User: How can a small helical binder grip a surface that mixes exposed aromatic rings with small, polar and acidic side chains? The site is on a GNAT family N-acetyltransferase from Halieaceae.

Target sequence: MPPPWHGQAMSSRWSAFSRISPASSNPMLSYPQDVLLTDRLFMRKIDQSDLAALYPVHSVDAVNRFLPYETWQSFEDAEKWWQRTSERMDSGTGIQFVIGLRQNGELIGSCTLFAYDEPARRAEVGYVLGQAYWGRKLGGEAVHGLLDFAFSRLALRRIEARVDTRNVASARLLQRLGFSSEGCLRQWQQDCDLQLFGLLREEWP

Starting binder: MTEKEKFRKLFEEKLAAFLKENPEYKVSEEEVFERAWEVYKDVAERLGLSESKRDSNLVAAAVMLAVKNPR

Folding the sequences together gives this model.
């Protein structure tokens, strides 16, 4: 079961990265004009109205177990998350997608590239799925599609992921996607060590 | 059918699903319905959702909010 992982380490400025182009001209760190598609999923730019669909995802303790964010207990929590997310998008430090099932359009989670470091063309990847959708390899499918976009369309050089060392399912998912384990960040947060994973453009087919 | 009547049908479905997954909550439809309806309208207003854009996701969110904040 790949629980979601944290997005708290999203402190980089992105404004220079996204300053110029709309998605249709294929700019650095901008959204695609069309949705991203995989076999079973679509991923499109998040809109504020999607918070209703994301509330059931983030209001479950199990989903937030390894996230640096608390479980949403009120709609104000969703709105605070939206404010942070929209600030990252506006500044160009993050791109946020919702994940939906192609078969029926149902939104089941979200995924993101965040903490973009412009000089290195490096970002972190994150995702969250509603608990009902765990164990179906949908997390790996979504991240695979996002990595295709990141490496081919955004020309990023390196993608990172930081995973609580207790989150074995997410670590396995990253390893299956070709990430290399690059070390343990001991006592990164109050009660956790993080495993650092990296993936380089030349390692992505 | 009125919006409130459409809401009630989806509310019953979503509450049943929520309680199945969250057995620690012991509430009835009668106890929660009017608050869930008020939350549904409040969240729709906050999100700027016209009636045609209000869907089962909004109902599910309203159920969870109402059950977890039963005042």
């Amino acid at each position: 079961m790949p629980p979601p992982w944290h997005g708290q380490a999203m402190s980089s400025r992105w404004s220079a990265f996204s300053r110029i182009s709309p998605a249709s001209s294929n700019p650095m760190l901008s959204y695609p004009q069309d949705v991203l598609l995989t076999d079973r999923l679509f991923m499109r730019k998040i809109d504020q109205s999607d918070l209703a669909a994301l509330y059931p995802v983030h209001s479950v303790d199990a989903v937030n177990r390894f996230l640096p964010y608390e479980t949403w207990q009120s709609f104000e929590d969703a709105e605070k998350w939206w404010q942070r997310t929209s600030e990252r998008m506006d500044s160009g430090t993050g791109i946020q997608f919702v994940i939906g099932l192609r078969q029926n359009g149902e939104l089941i989670g979200s995924c993101t590239l965040f903490a973009y470091d412009e000089p290195a063309r490096r970002a972190e990847v994150g995702y969250v799925l509603g608990q009902a959708y765990w164990g179906r390899k949908l997390g790996g499918e979504a991240v695979h599609g996002l990595l295709d976009f990141a490496f081919s369309r955004l020309a990023l050089r390196r993608i990172e992921a930081r995973v609580d060392t207790r989150n074995v399912a997410s670590a396995r998912l990253l390893q299956r996607l070709g990430f290399s384990s690059e070390g343990c960040l001991r006592q990164w947060q109050q009660d956790c060590d993080l495993q650092l994973f990296g993936l380089l453009r030349e390692e992505w087919p | 059918m009125t919006e409130k009547e459409k809401f009630r049908k989806l509310f019953e479905e979503k509450l049943a699903a929520f309680l199945k997954e969250n057995p620690e909550y012991k509430v009835s439809e009668e106890e929660v319905f009017e608050r869930a309806w008020e939350v549904y309208k409040d969240v729709a207003e906050r999100l700027g959702l016209s009636e045609s854009k209000r869907d089962s996701n909004l109902v599910a969110a309203a159920v969870m909010l109402a059950v977890k904040n039963p005042r």

Expert: It has to cover the nonpolar parts without stranding charged groups away from water. At the start, the binder's second and third helices lie against a mostly helical patch spanning the target's Gln48 to Ser59 and Gln73 to Glu79. All structures and binding effects here are computed, not measured. Changes are always to the binder, and each design is compared with the template, the best design so far.

User: What happens with Leu47→Ile and Asn57→Leu?

Expert: Leu47, in the second helix, touches the target's Gln48, Ser49, Leu51, Ala52 and Phe75; Asn57, in the third, meets its Ala53. The design ranks far lower, with no reliable binding arrangement. Either new shape could be the misfit.

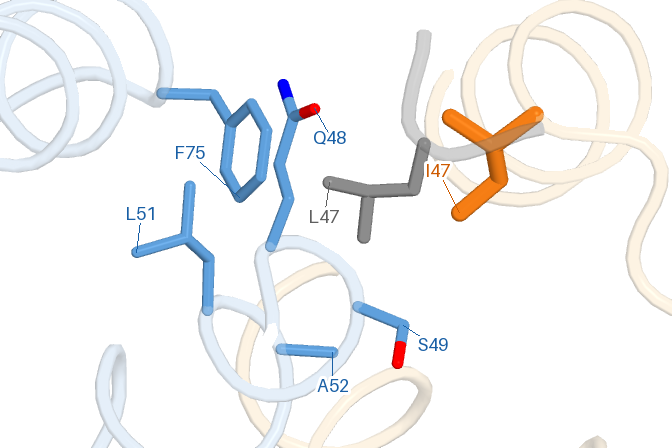
Leu47→Ile overlaid on the earlier pose near target Gln48, Ser49, Leu51, Ala52 and Phe75, with the old side chain gray, the new one orange and the target blue. The close-ups each come from a single predicted structure, whose polar contacts are dashed; the text follows the consensus of the predictions, so the two can differ.

User: And Arg46→Ile?

Expert: Arg46, in the second helix, rests on the target's Phe75 and forms a salt bridge with its Glu79. This is a poorer predicted binder. Isoleucine touches both residues but has no charge, so the lost bridge probably matters.

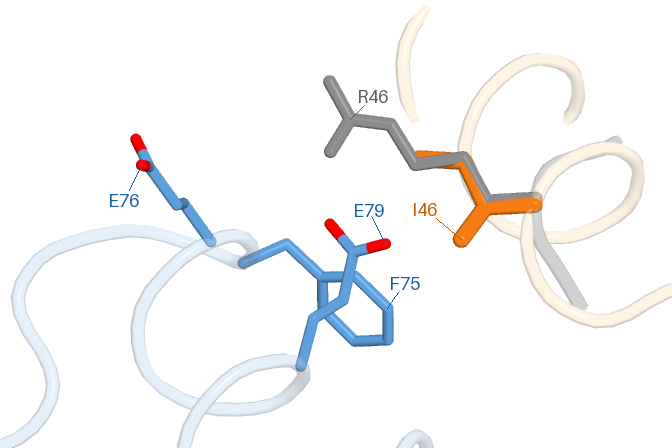
Arg46→Ile beside target Phe75, Glu76 and Glu79.

User: What about Arg46→Leu?

Expert: The same ring contact and salt bridge are at stake. The change is predicted to be severely damaging, leaving the binder's placement uncertain. Lost charge again fits, though the contacts don't explain why leucine fares worse than isoleucine.

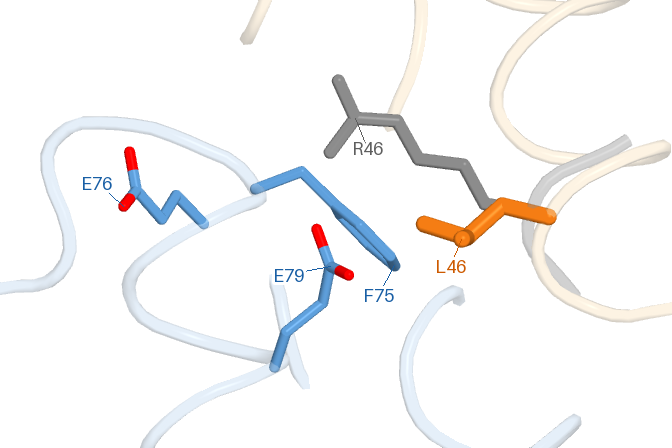
Arg46→Leu beside target Phe75, Glu76 and Glu79.

User: How do Val43→His and Asn57→Tyr fare?

Expert: Val43, in the second helix, leans on the target's Phe75, and Asn57 on its Ala53. The modelled interaction gets much weaker, and no convincing complex emerges. Either ring may be too bulky.

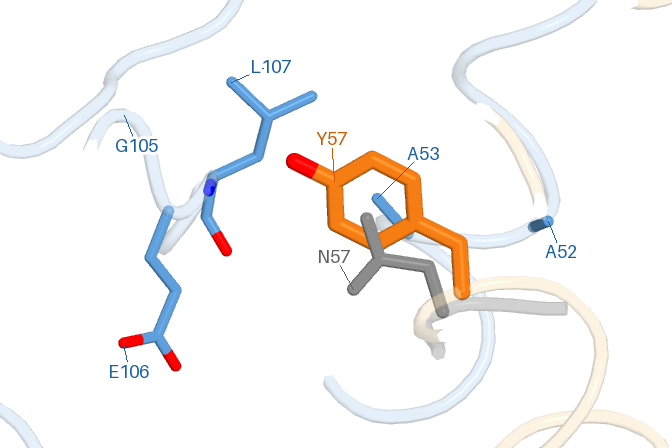
Asn57→Tyr overlaid on the earlier pose near target Ala52, Ala53 and Gly105 to Leu107.

User: Suppose Arg46→Lys comes with Lys68→Phe?

Expert: Arg46 pairs with the target's Glu79, while Lys68, in the third helix, hydrogen-bonds to the backbone of its Ser59. The pair is expected to reduce affinity sharply, with no dependable pose. Lysine keeps the charge but has less reach than arginine, and a phenyl ring cannot donate that hydrogen bond; either could be responsible.

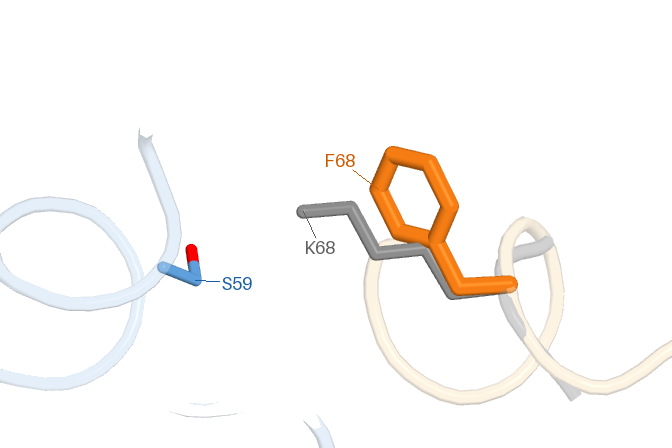
Lys68→Phe overlaid on the earlier pose near target Ser59.

User: What of Ala44→Gly with Ala61→Leu?

Expert: Ala44, in the second helix, has no consistent target contact; Ala61, in the third, touches the target's Tyr55. This is a better predicted binder and becomes the template, carrying both changes forward.

Leu61 reaches the target's Ala52, Tyr55 and Phe75, while Gly44 stays out of contact. The binder's Leu49 also picks up the target's Ser49, although its Leu65 loses Ser74 and Phe75 and its Lys68 loses the hydrogen bond. Leucine filling space between the rings is the likely benefit, but it is not tested alone.

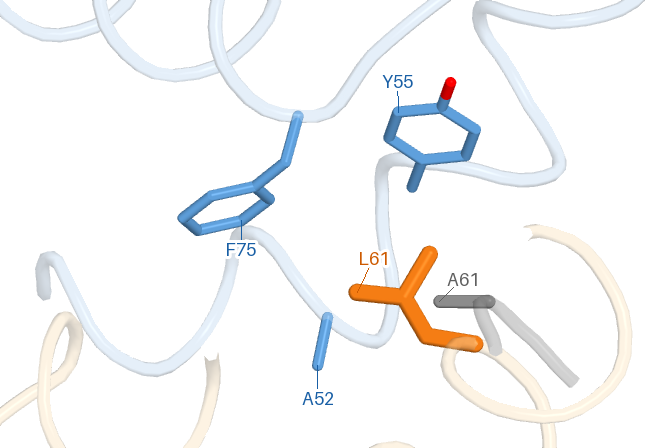
Ala61→Leu among target Ala52, Tyr55 and Phe75.

User: What does Leu47→Ile do on its own?

Expert: In this template Leu47 contacts the target's Gln48, Leu51 and Phe75. The design ranks lower. Isoleucine trades the target's Leu51 for Ser49, and the binder's Arg46 gains a backbone hydrogen bond with Gln48. Branching nearer the backbone seems to cost a useful hydrophobic contact.

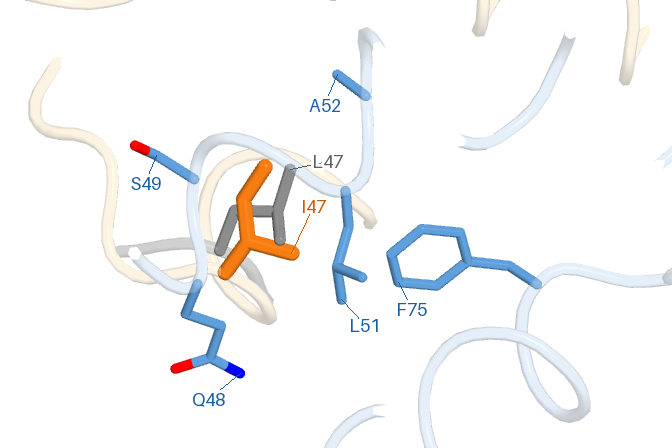
Leu47→Ile near target Gln48, Ser49, Leu51, Ala52 and Phe75.

User: And Val43→Ser with Met64→Phe?

Expert: Val43 sits against the target's Phe75, and Met64, in the third helix, covers its Tyr55 and Pro56. The result is a much poorer predicted binder with no well-defined position. Serine offers less nonpolar surface, and phenylalanine may crowd the site, but their effects can't be separated.

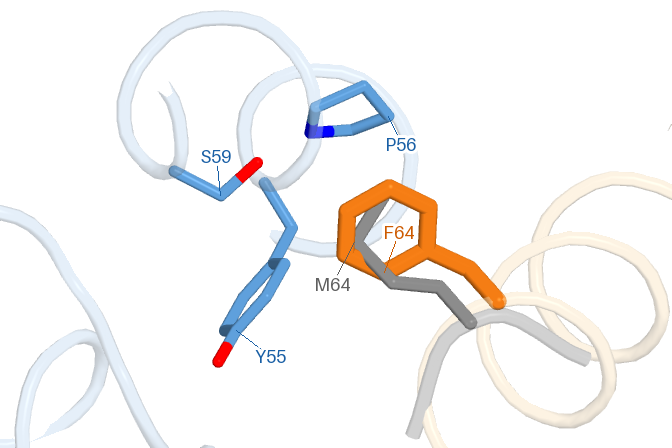
Met64→Phe near target Tyr55, Pro56 and Ser59.

User: How about Met64→Ile?

Expert: This alters only the side chain over the target's Tyr55 and Pro56. The modelled interaction gets stronger, so Ile64 joins the template.

Isoleucine keeps both partners. The binder's Leu47 regains the target's Ser49 as Leu49 lets go of it, Leu65 recovers Ser74, and Lys68 again bonds to the Ser59 backbone. A compact, less flexible side chain may seat the helix better.

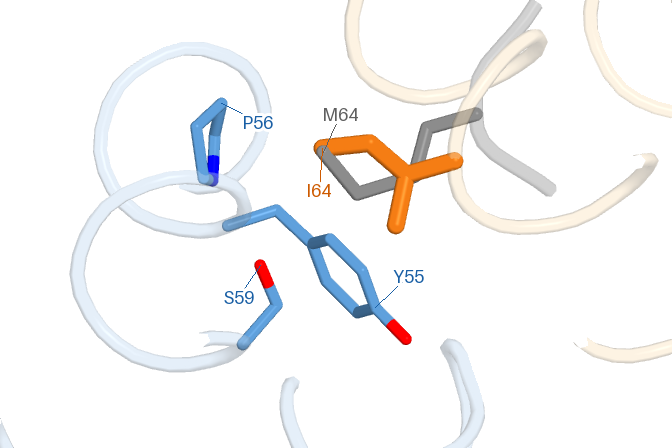
Met64→Ile near target Tyr55, Pro56 and Ser59.

User: What follows from Arg46→His and Asn57→Asp?

Expert: Arg46 now bridges to the target's Glu76 and Glu79 as well as touching Phe75, and Asn57 meets its Ala52 and Ala53. The design ranks far lower, with no trustworthy pose. Histidine is shorter and mostly neutral, while aspartate would put a charge against methyl groups; both are plausible liabilities.

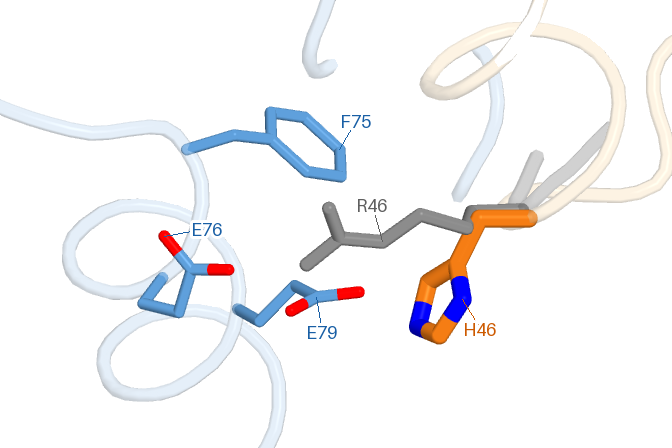
Arg46→His overlaid on the earlier pose near target Phe75, Glu76 and Glu79.

User: And Val43→Ile with Asn57→Ser?

Expert: Val43 contacts the target's Phe75, and Asn57 its two alanines. Together the changes are predicted to be very damaging. Both new residues keep those partners, yet the binder's Arg46 loses Phe75, Leu65 loses Ser74, and Lys68 loses its hydrogen bond. The binder may shift slightly, though which change would move it is unclear.

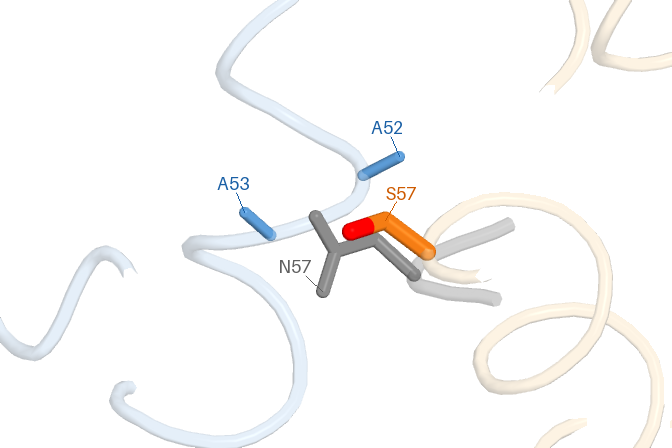
Asn57→Ser beside target Ala52 and Ala53.

User: What about Leu49→Gln and Leu65→Arg?

Expert: The binder's Leu49, in a loop, only grazes the target's Ser49; Leu65, in the third helix, lies on its Tyr55 and Ser74. The modelled interaction gets far weaker, and the complex is unresolved. Both changes remove hydrophobic side chains, and a partly buried arginine could be especially costly.

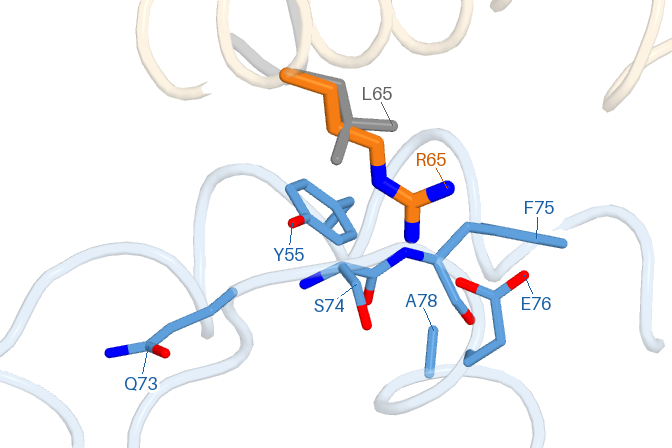
Leu65→Arg overlaid on the earlier pose near target Tyr55, Gln73 to Glu76 and Ala78.

User: How do Asn57→Ala and Leu65→Ile compare?

Expert: Asn57 faces the target's Ala52 and Ala53, and Leu65 its Tyr55 and Ser74. This pair is expected to enhance affinity, and both enter the template. Ala57 keeps both alanine contacts, while Ile65 retains only Tyr55. A helix-friendly methyl group may suit the alanines better than a polar amide, though the gain could come from either change.

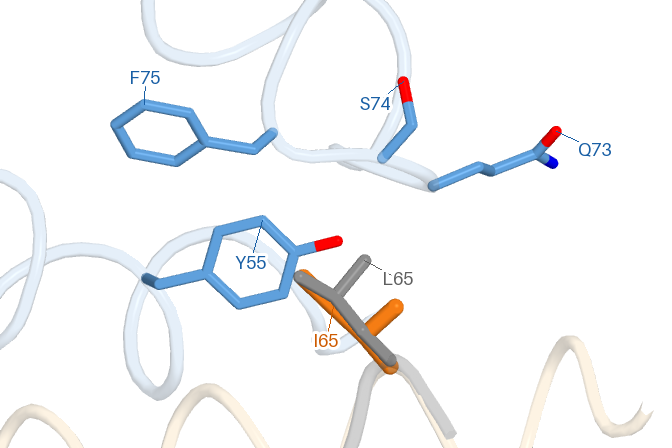
Leu65→Ile near target Tyr55, Gln73, Ser74 and Phe75.

User: And Ser28→Asp with Arg46→Pro?

Expert: Ser28 lies in a loop with no lasting target contact, whereas Arg46 engages the target's Phe75, Glu76 and Glu79. The design ranks much lower and has no credible bound arrangement. Proline removes the salt bridges and tends to break helices, making it the likelier cause.

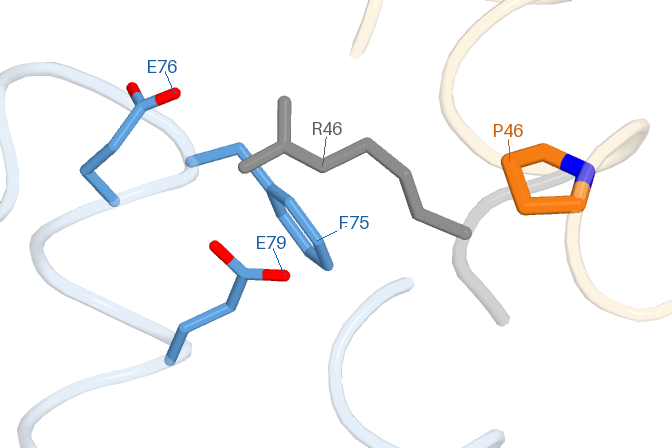
Arg46→Pro overlaid on the earlier pose near target Phe75, Glu76 and Glu79.

User: What does Ala57→Gly do?

Expert: Ala57 nestles against the target's Ala52 and Ala53. The change is expected to reduce affinity greatly. Glycine scarcely reaches either, and the binder's Leu47 loses the target's Leu51. The methyl group probably provides both packing and helix stability.

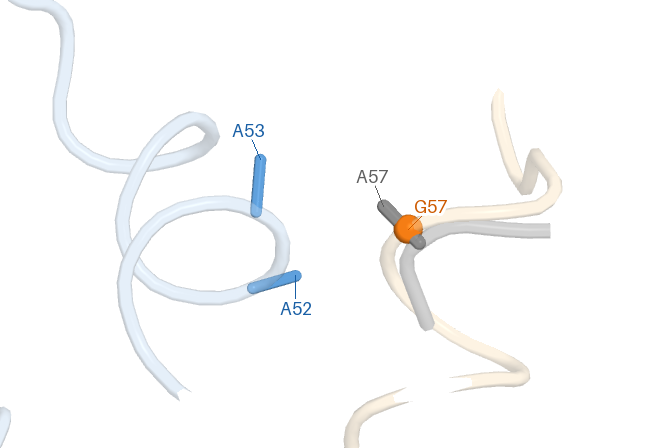
Ala57→Gly beside target Ala52 and Ala53.

User: And Ala57→Gln with Leu61→Met?

Expert: Ala57 meets the target's two alanines, and Leu61 its Ala52, Tyr55 and Phe75. This is a poorer predicted binder. Met61 keeps all three partners. Gln57 keeps Ala53 and hydrogen-bonds to the target's Leu107 backbone but loses Ala52, and the binder's Leu47 loses Leu51. The new bond apparently cannot offset looser packing.

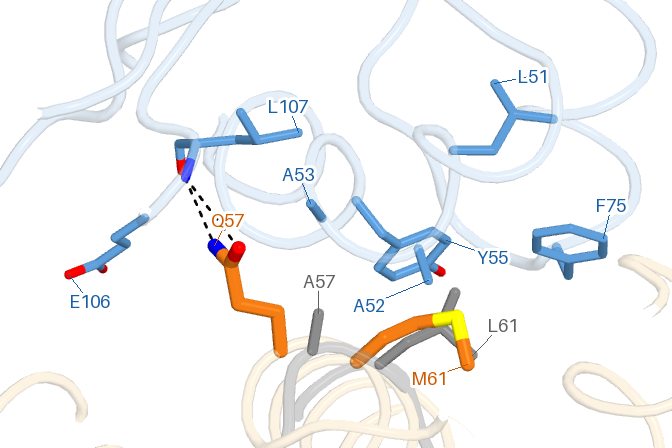
Leu61→Met and Ala57→Gln near target Leu51, Ala52, Ala53, Tyr55, Phe75, Glu106 and Leu107.

User: Which design is best overall, and what does this target want?

Expert: The best combines Ala44→Gly, Asn57→Ala, Ala61→Leu, Met64→Ile and Leu65→Ile. It ranks far higher than the start, with a confidently predicted interface.

Final binder: MTEKEKFRKLFEEKLAAFLKENPEYKVSEEEVFERAWEVYKDVGERLGLSESKRDSALVALAVIIAVKNPR

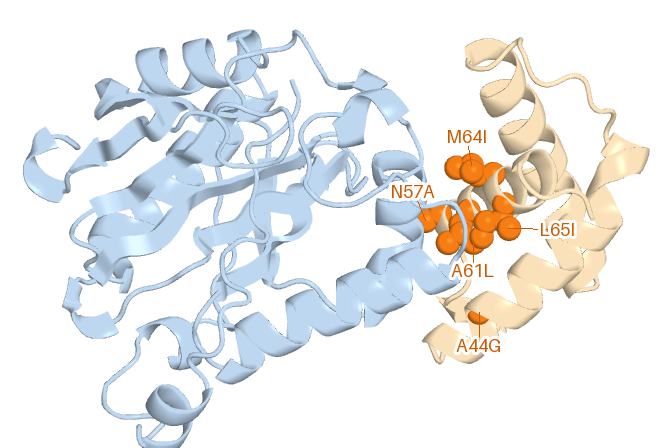
The whole final complex, with the target pale blue, the binder pale orange and side chains that differ from the start as orange spheres.

The predictions favor close-fitting aliphatic side chains around the target's Tyr55 and Phe75. On the binder, that means Val43 against Phe75, Leu47 reaching Leu51 and Phe75, Leu61 spanning both rings, and Ile64 and Ile65 on Tyr55. Small, nonpolar Ala57 suits the target's Ala52 and Ala53, with Leu58 also covering Ala52.

Among polar contacts, they favor Arg46, which pairs with the target's Glu76 and Glu79. The binder's Lys68 and Asn69 bond to the backbone of the target's Ser59 and Gln73, though neither is tested alone.

They argue against uncharged replacements for Arg46, isoleucine at binder position 47 and glycine at 57. Aromatic rings or new charges at the binder's packing positions also look unfavorable, but that evidence comes only from paired changes.